Client: The target is a LysR family transcriptional regulator substrate-binding protein from Propionibacteriaceae.

Target sequence: MTTPRDPGPAALRVGNVAGVTVTKWRRIWEERFPRTPLSVVEVAEADQRRALLGDTVDMCFVRQPIDGEGLHVIPLYDELPVVWMSKDHELSLLDEVTATDLVDVRVIADAEPASVELATYSAAVLHVPMSIARSHSRRDLVYRPLVDAPSTTVALAWRTDSGNEWIDEFIGIVRGRTPNSSRSAKERGDEQKPAEKVAQPRKSGVAGRAGRPTGRGGRPRRR

Starting binder: QKSLEELYEEFYDYLMEQLENFEMDEDDLDEDDIEMLENQLGIPYGEDEDEFRMFQEWLRRRR

Modelled complex:
Amino acid sequence: MTTPRDPGPAALRVGNVAGVTVTKWRRIWEERFPRTPLSVVEVAEADQRRALLGDTVDMCFVRQPIDGEGLHVIPLYDELPVVWMSKDHELSLLDEVTATDLVDVRVIADAEPASVELATYSAAVLHVPMSIARSHSRRDLVYRPLVDAPSTTVALAWRTDSGNEWIDEFIGIVRGRTPNSSRSAKERGDEQKPAEKVAQPRKSGVAGRAGRPTGRGGRPRRR
Amino acid sequence: QKSLEELYEEFYDYLMEQLENFEMDEDDLDEDDIEMLENQLGIPYGEDEDEFRMFQEWLRRRR
């Protein structure tokens, strides 16, 4: 009989809003600090500041805007806006959607389970970041770019009065070391990189000559 | 109006900026890196021309 695992208190508690996938960074943390628990919990966008100020999390991936008083906030990346809807919705026939197309359409600006259910019945469409539509993809839903809506931005935030020493380590995992950290780079062993594993030259890919990814082979990503 | 070469240059600059920001090596991207590029960052790393067009339009508008 195996009892349910009851992990001890996390040394760093990270919240994230929907659409942020932390798998890579969690894996790196577990490799570097196997005895230092990291917890990751989903935080509703409406609750992101309260979670930080109320000490529910030590850091949070947040979607801007957020009131930054008492917080450090590092912008990370921008997100494309989309309309996410039933594949049977009339708007799914368009290649792109505008605000004019949404006149007389029920639009919901979240992806709560009830909102997603309405979308599956074509009772509403969801105005969300593309990251949410792709990370929660469903065969009965499709998305189209909402071309005249502003982007959203994901940032990493924490309290300015936090004494949690692990925050800097997590930031380093997410953003890497700055050029001013040459001594830290040597301590990580960057100085000892193998003779630049550049056996494969850079390739010009069809997607703007960025090169074709070799790691995509077994995983289709279209919705 | 920008030339096609200028559009590709802007795309590549944006991609390289994101790779640097997230400590990704273009020549050694794993499945998690590609998932992040496509799903979170919206960068069309595959060969889908429609996704590339959508991304180029977004880049143009975000300024």

Consultant: All structures and outcomes here are computed predictions, so real binding may differ.

Client: The first step is E31→R, in the binder's second helix, where E31 has no lasting target contact.

Consultant: Predicted binding is greatly reduced, and no reliable pose emerges. Reversing the charge may clash with this arginine-rich target.

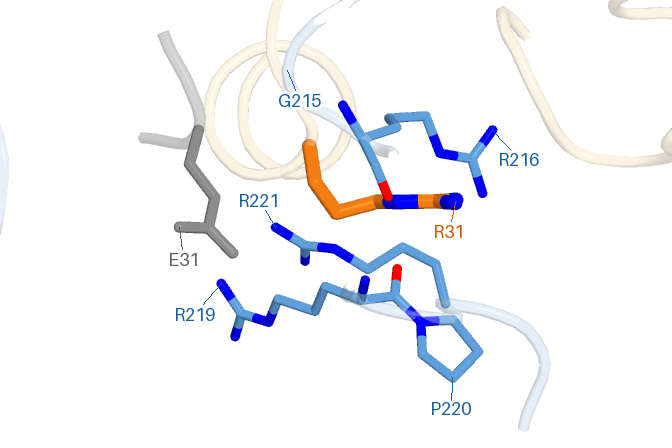
E31→R near target R216, R219 and R221, with old side chains gray, new ones orange and target residues blue. In every panel, a dashed line is a polar contact in that particular model; some don't hold up in repeat predictions, and the text doesn't count them.

Client: What about M16→Q + E38→S + Y45→F? M16 makes no contact, E38 grazes target R134, and Y45 brushes target A207, A210 and R212.

Consultant: This is predicted to bind far worse. The model cannot place the binder, and no single mutation can be blamed.

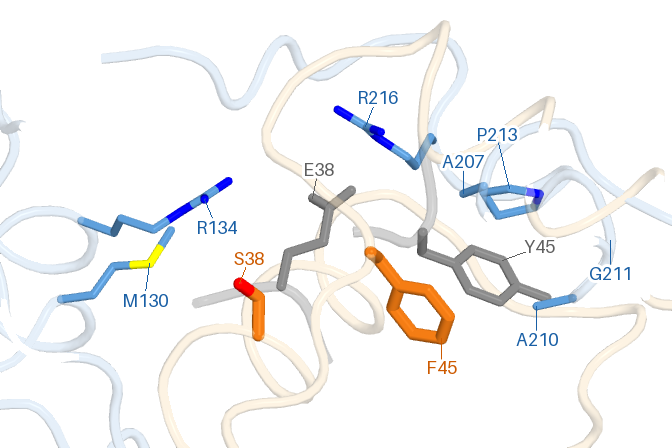
Y45→F and E38→S with target R134, A207 and A210.

Client: And Y14→F? This first-helix tyrosine just reaches target D78.

Consultant: Predicted affinity falls. F14 has no steady partner, and the binder shifts, bringing its D32 onto target T23 but its F22 off target L76. The hydroxyl may help set the pose.

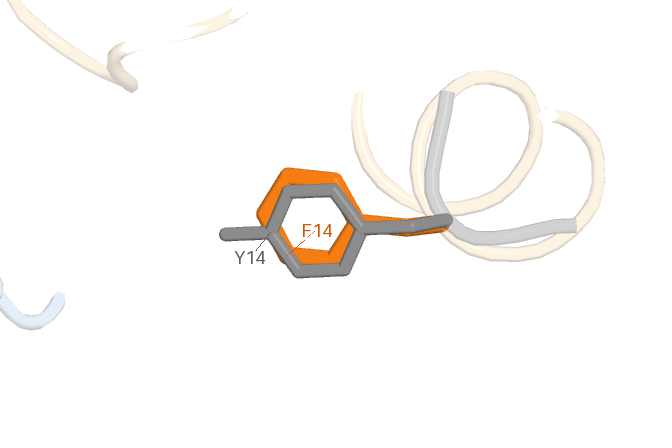
Y14→F, with no target residue close enough to draw.

Client: Next is E23→G + Y45→F + E47→Q, all in loops. E23 rests on target G176, Y45 makes those light contacts, and E47 forms a salt bridge with target R212.

Consultant: Predicted binding is essentially unchanged, so the starting design remains the incumbent. G23 forms a backbone hydrogen bond with target R175, F45 meets target V198, and Q47 loses the bridge. Gains and losses may cancel.

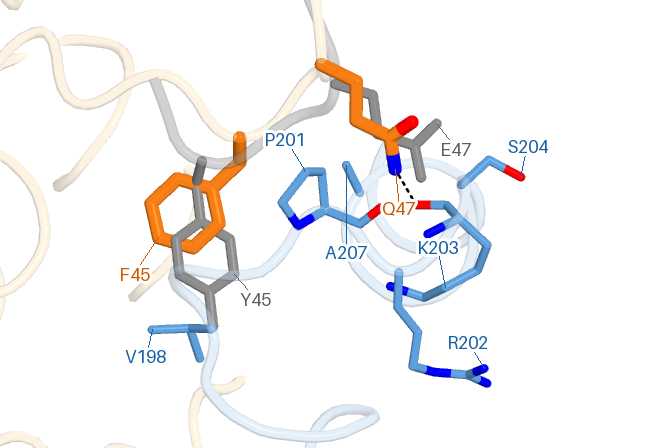
Y45→F and E47→Q with target V198, P201 and R202.

Client: How does F22→M fare? The ring lies against target W25, L76 and Y77.

Consultant: It is predicted to destabilize the complex severely, leaving no dependable pose. Flexible methionine probably cannot replace a broad ring in this hydrophobic patch.

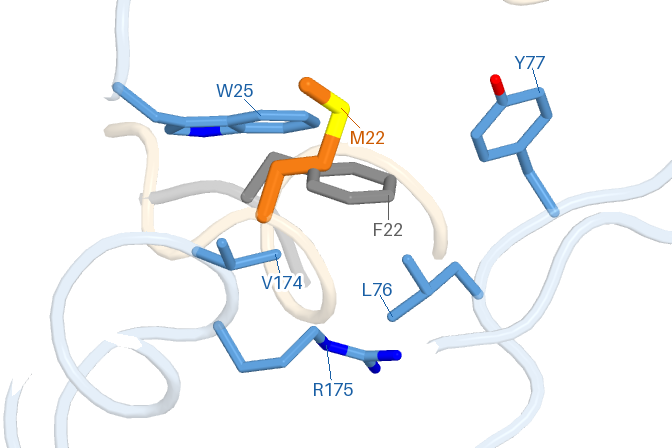
F22→M with target W25, L76 and Y77.

Client: And M54→F, in the third helix? M54 nestles against target L80, M130 and P145.

Consultant: That is predicted to diminish binding. F54 keeps L80 and P145 but loses M130, while binder W58 loses its hold on target D78 and S151. The rigid ring seems to displace the helix.

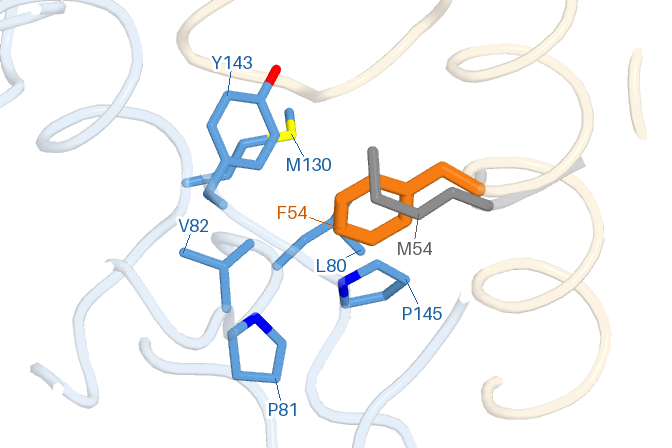
M54→F with target L80, M130 and P145.

Client: What about P44→Y? This loop proline has no regular target partner.

Consultant: Predicted affinity falls steeply, with no trustworthy pose. Contacts don't explain it, though proline may hold the loop in shape.

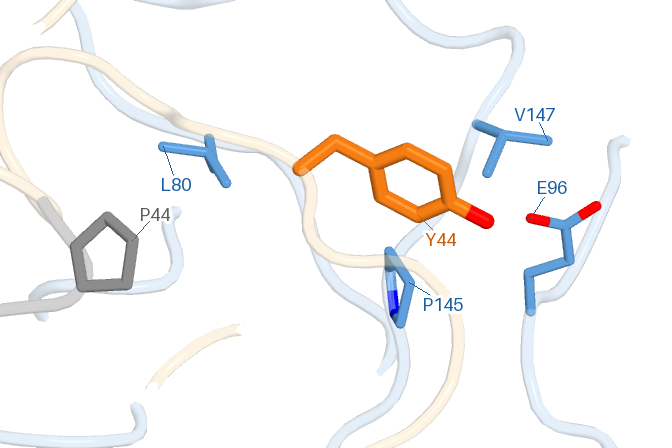
P44→Y with target L80, E96 and V147.

Client: Now E23→I + D27→L + E47→R. E23 touches target G176, D27 is free, and E47 pairs with target R212.

Consultant: Predicted binding is sharply reduced, and the pose becomes uncertain. Removing three acids and adding a base probably suits this positively charged surface poorly.

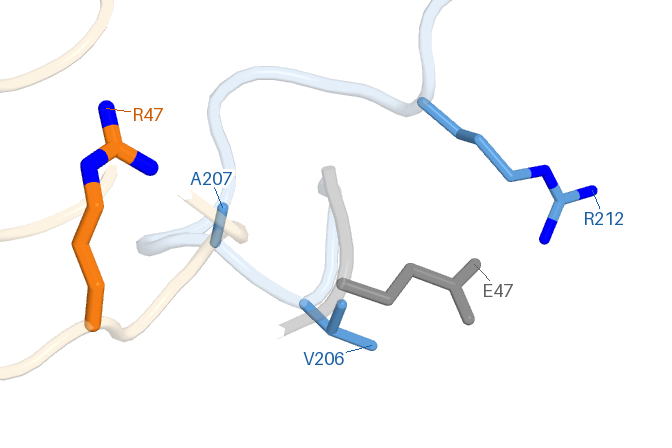
E47→R with target V206, A207 and R212.

Client: What does E47→K do alone, at that same bridge to target R212?

Consultant: It is predicted to bind worse. The bridge disappears, K47 lands near target R134, and binder F11 leaves target A210. Repulsion between like charges is a plausible cause.

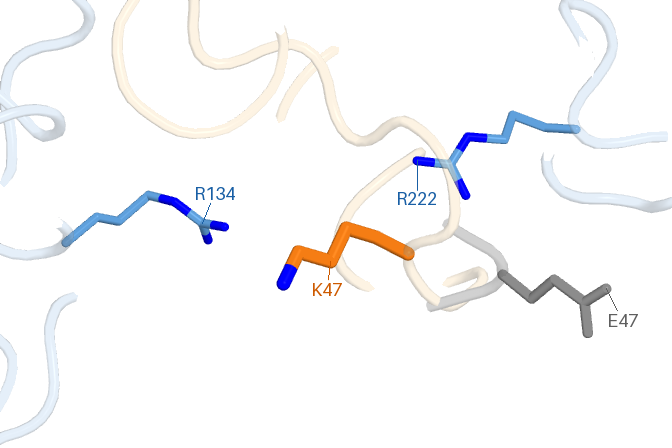
E47→K with target R134 and R222.

Client: And E23→G alone, removing the side chain that rests on target G176?

Consultant: Predicted binding is improved, and this becomes the incumbent. The pose shifts, with G23 lightly touching target R175 and G176. Glycine may let the loop settle more comfortably against the target's backbone.

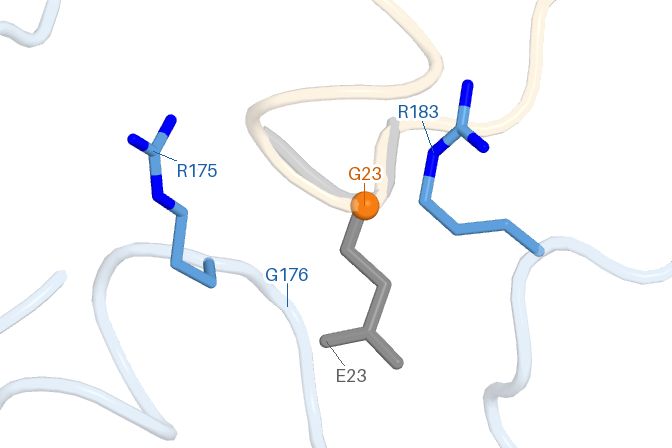
E23→G with target R175, G176 and R183.

Client: On that incumbent, consider D13→E + F22→M + P44→I. Only F22 has steady contacts, with target W25, L76, Y77 and now V174.

Consultant: The combination is predicted to diminish binding greatly, with no credible pose. F22→M was damaging alone, so it may be enough to explain this.

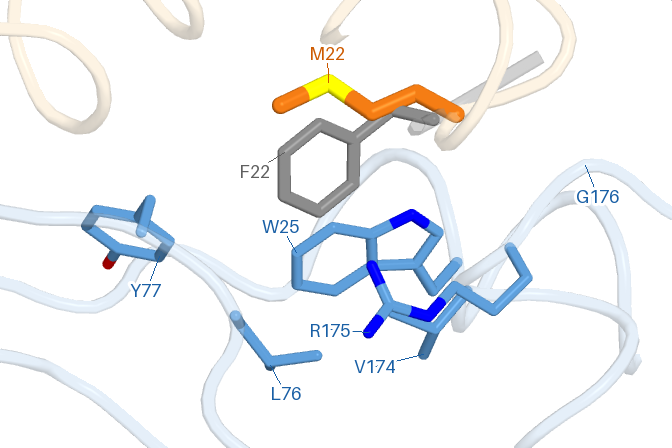
F22→M with target W25, Y77 and V174.

Client: What about E5→S, early in the first helix and without a target partner?

Consultant: Predicted affinity holds about level, and the mutation isn't kept. S5 also makes no contact, although binder E38 loses a backbone hydrogen bond to target R134. Position 5 seems peripheral.

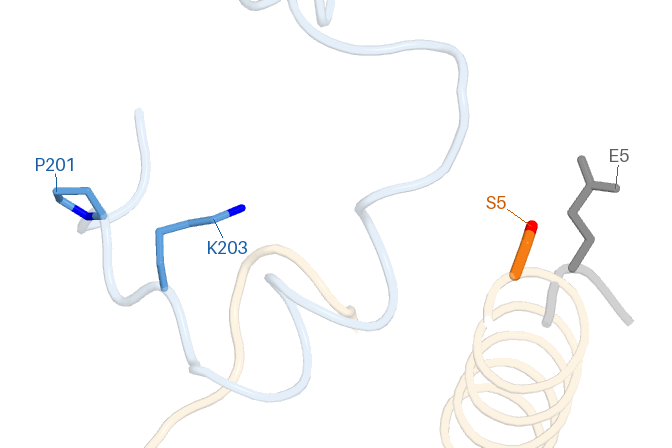
E5→S with target P201 and K203.

Client: Next, L41→D + E49→R + E51→R. L41 leans on target Y77, E49 is unengaged, and E51 forms a salt bridge with target R134.

Consultant: Predicted affinity drops sharply, and no convincing pose remains. Charging a hydrophobic contact and reversing a bridge could both hurt, but their effects can't be separated.

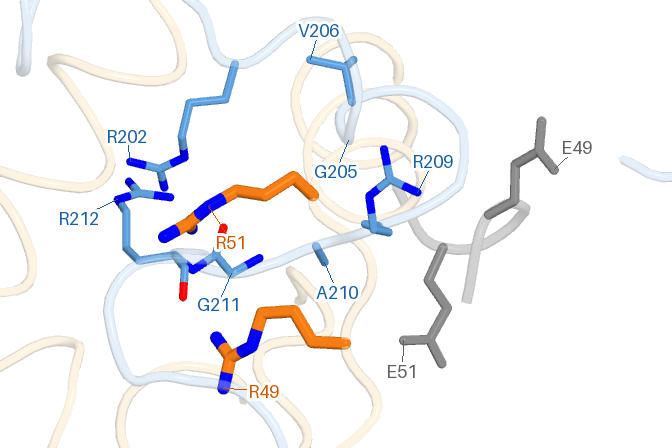
E51→R and E49→R with target R202, R209 and R212.

Client: And E5→D + E9→D + L41→H? Neither glutamate holds the target, while L41 sits on target Y77.

Consultant: These are predicted to destabilize the complex markedly, with the binder's position unresolved. Histidine may pack poorly there, or the aspartates may weaken the first helix.

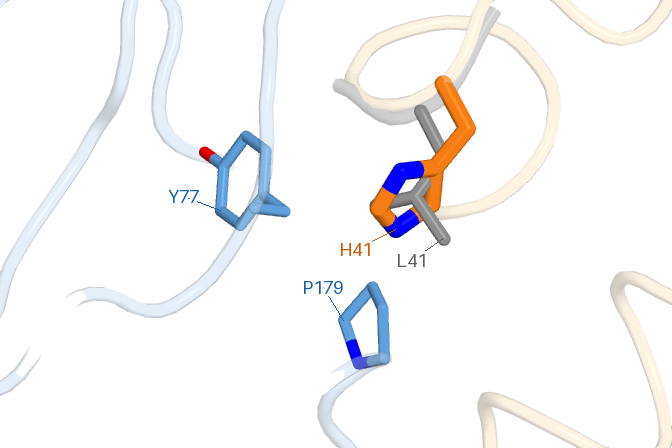
L41→H with target Y77 and P179.

Client: How about Y8→F + Y45→F + E47→A? Y8 skims target G211 and R212, Y45 skims target A210 and R216, and E47 now lies against target R209.

Consultant: This variant is predicted to bind much worse and has no reliable pose. Losing two hydroxyls and an acid may matter beside the target's basic tail, though the culprit is unclear.

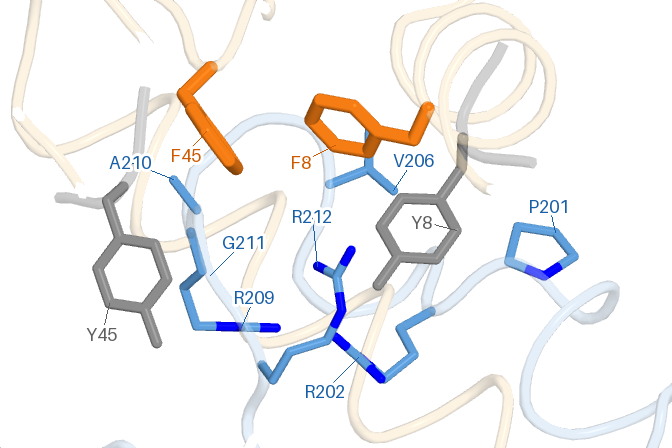
Y45→F and Y8→F with target R209, A210 and R212.

Client: Then F11→Y + N21→W + E57→R. F11 and E57 currently lack steady contacts, and N21 grazes target V174 and R175.

Consultant: Together they are predicted to boost binding, and all three enter the incumbent. Y11 brushes target R209. W21 lies against target R175, with a backbone hydrogen bond too, and R57 forms a salt bridge with target E96. Added packing and charge pairing probably help, but no mutation can be credited alone.

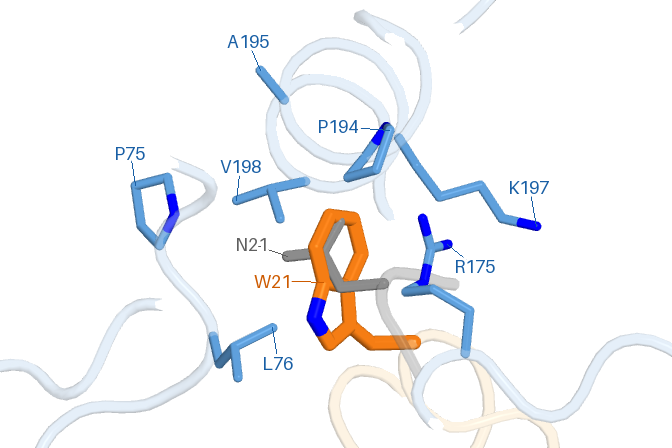
N21→W with target P75, L76 and R175.

Client: What follows from Y12→L? This first-helix tyrosine has no persistent target contact.

Consultant: Predicted binding is much reduced. L12 has no partner either, but the pose moves. Binder Q40 and R61 gain contacts, while E51 loses target R134 and M54 loses target M130 and P145. The tyrosine may support the binder's own helix packing.

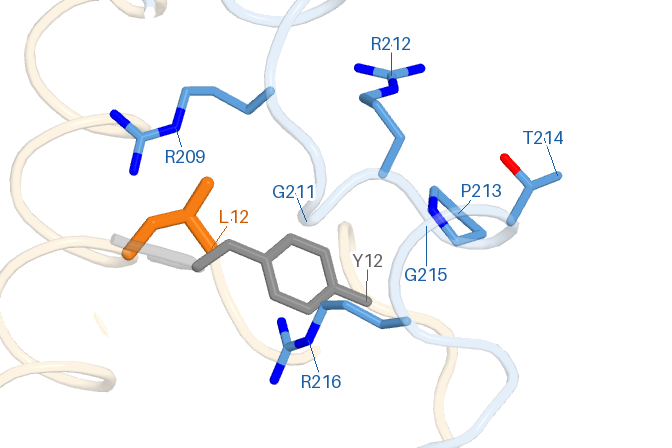
Y12→L with target R209, R212 and R216.

Client: And E47→F? In this incumbent, E47 has no steady partner.

Consultant: Predicted affinity falls. F47 only skims target G215, and binder Y12 shifts onto target R222. The acid may help through longer-range attraction, even without a fixed bridge.

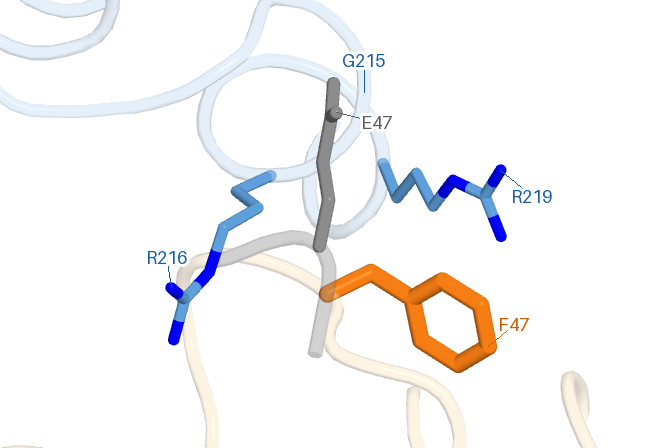
E47→F with target G215, R216 and R219.

Client: Which design comes out best overall?

Consultant: The one carrying F11→Y + N21→W + E23→G + E57→R. It is predicted to bind far better than the start, with a confidently modelled interface.

Final binder: QKSLEELYEEYYDYLMEQLEWFGMDEDDLDEDDIEMLENQLGIPYGEDEDEFRMFQRWLRRRR

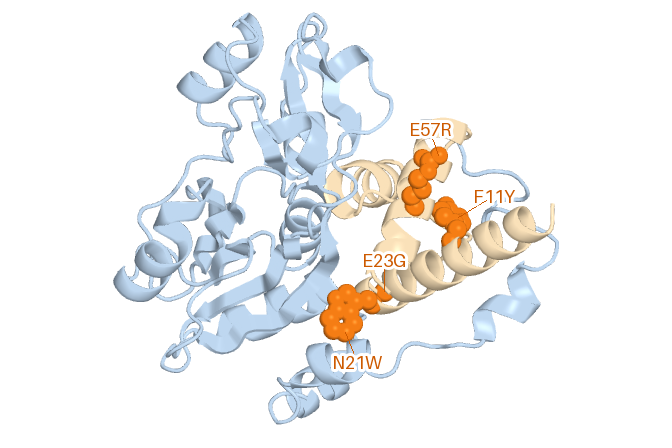
The final complex, with the target pale blue, the binder pale orange and the mutated side chains as orange spheres.

Client: So what does this target want from a binder?

Consultant: The predictions favor two hydrophobic anchors: aromatic F22 against target W25, L76, Y77 and V174, and flexible M54 against target L80, M130 and P145. Binder M36, Q40 and L41 extend the first patch, and W58 adjoins the second, hydrogen bonding to target S151. Beside target R175, they favor glycine at binder position 23, with W21 as part of a beneficial trio.

Around these anchors, charges pair locally in the model. Binder D30 and D32 meet target R27, D33 meets target K24, and E51 meets target R134, while binder R57 and R62 meet target E96 and D78.

The predictions argue against positive charge at binder positions 31 and 47, phenylalanine at 14, 47 or 54, and methionine at 22. They also favor keeping Y12 and P44, whose replacement is costly even though neither steadily touches the target.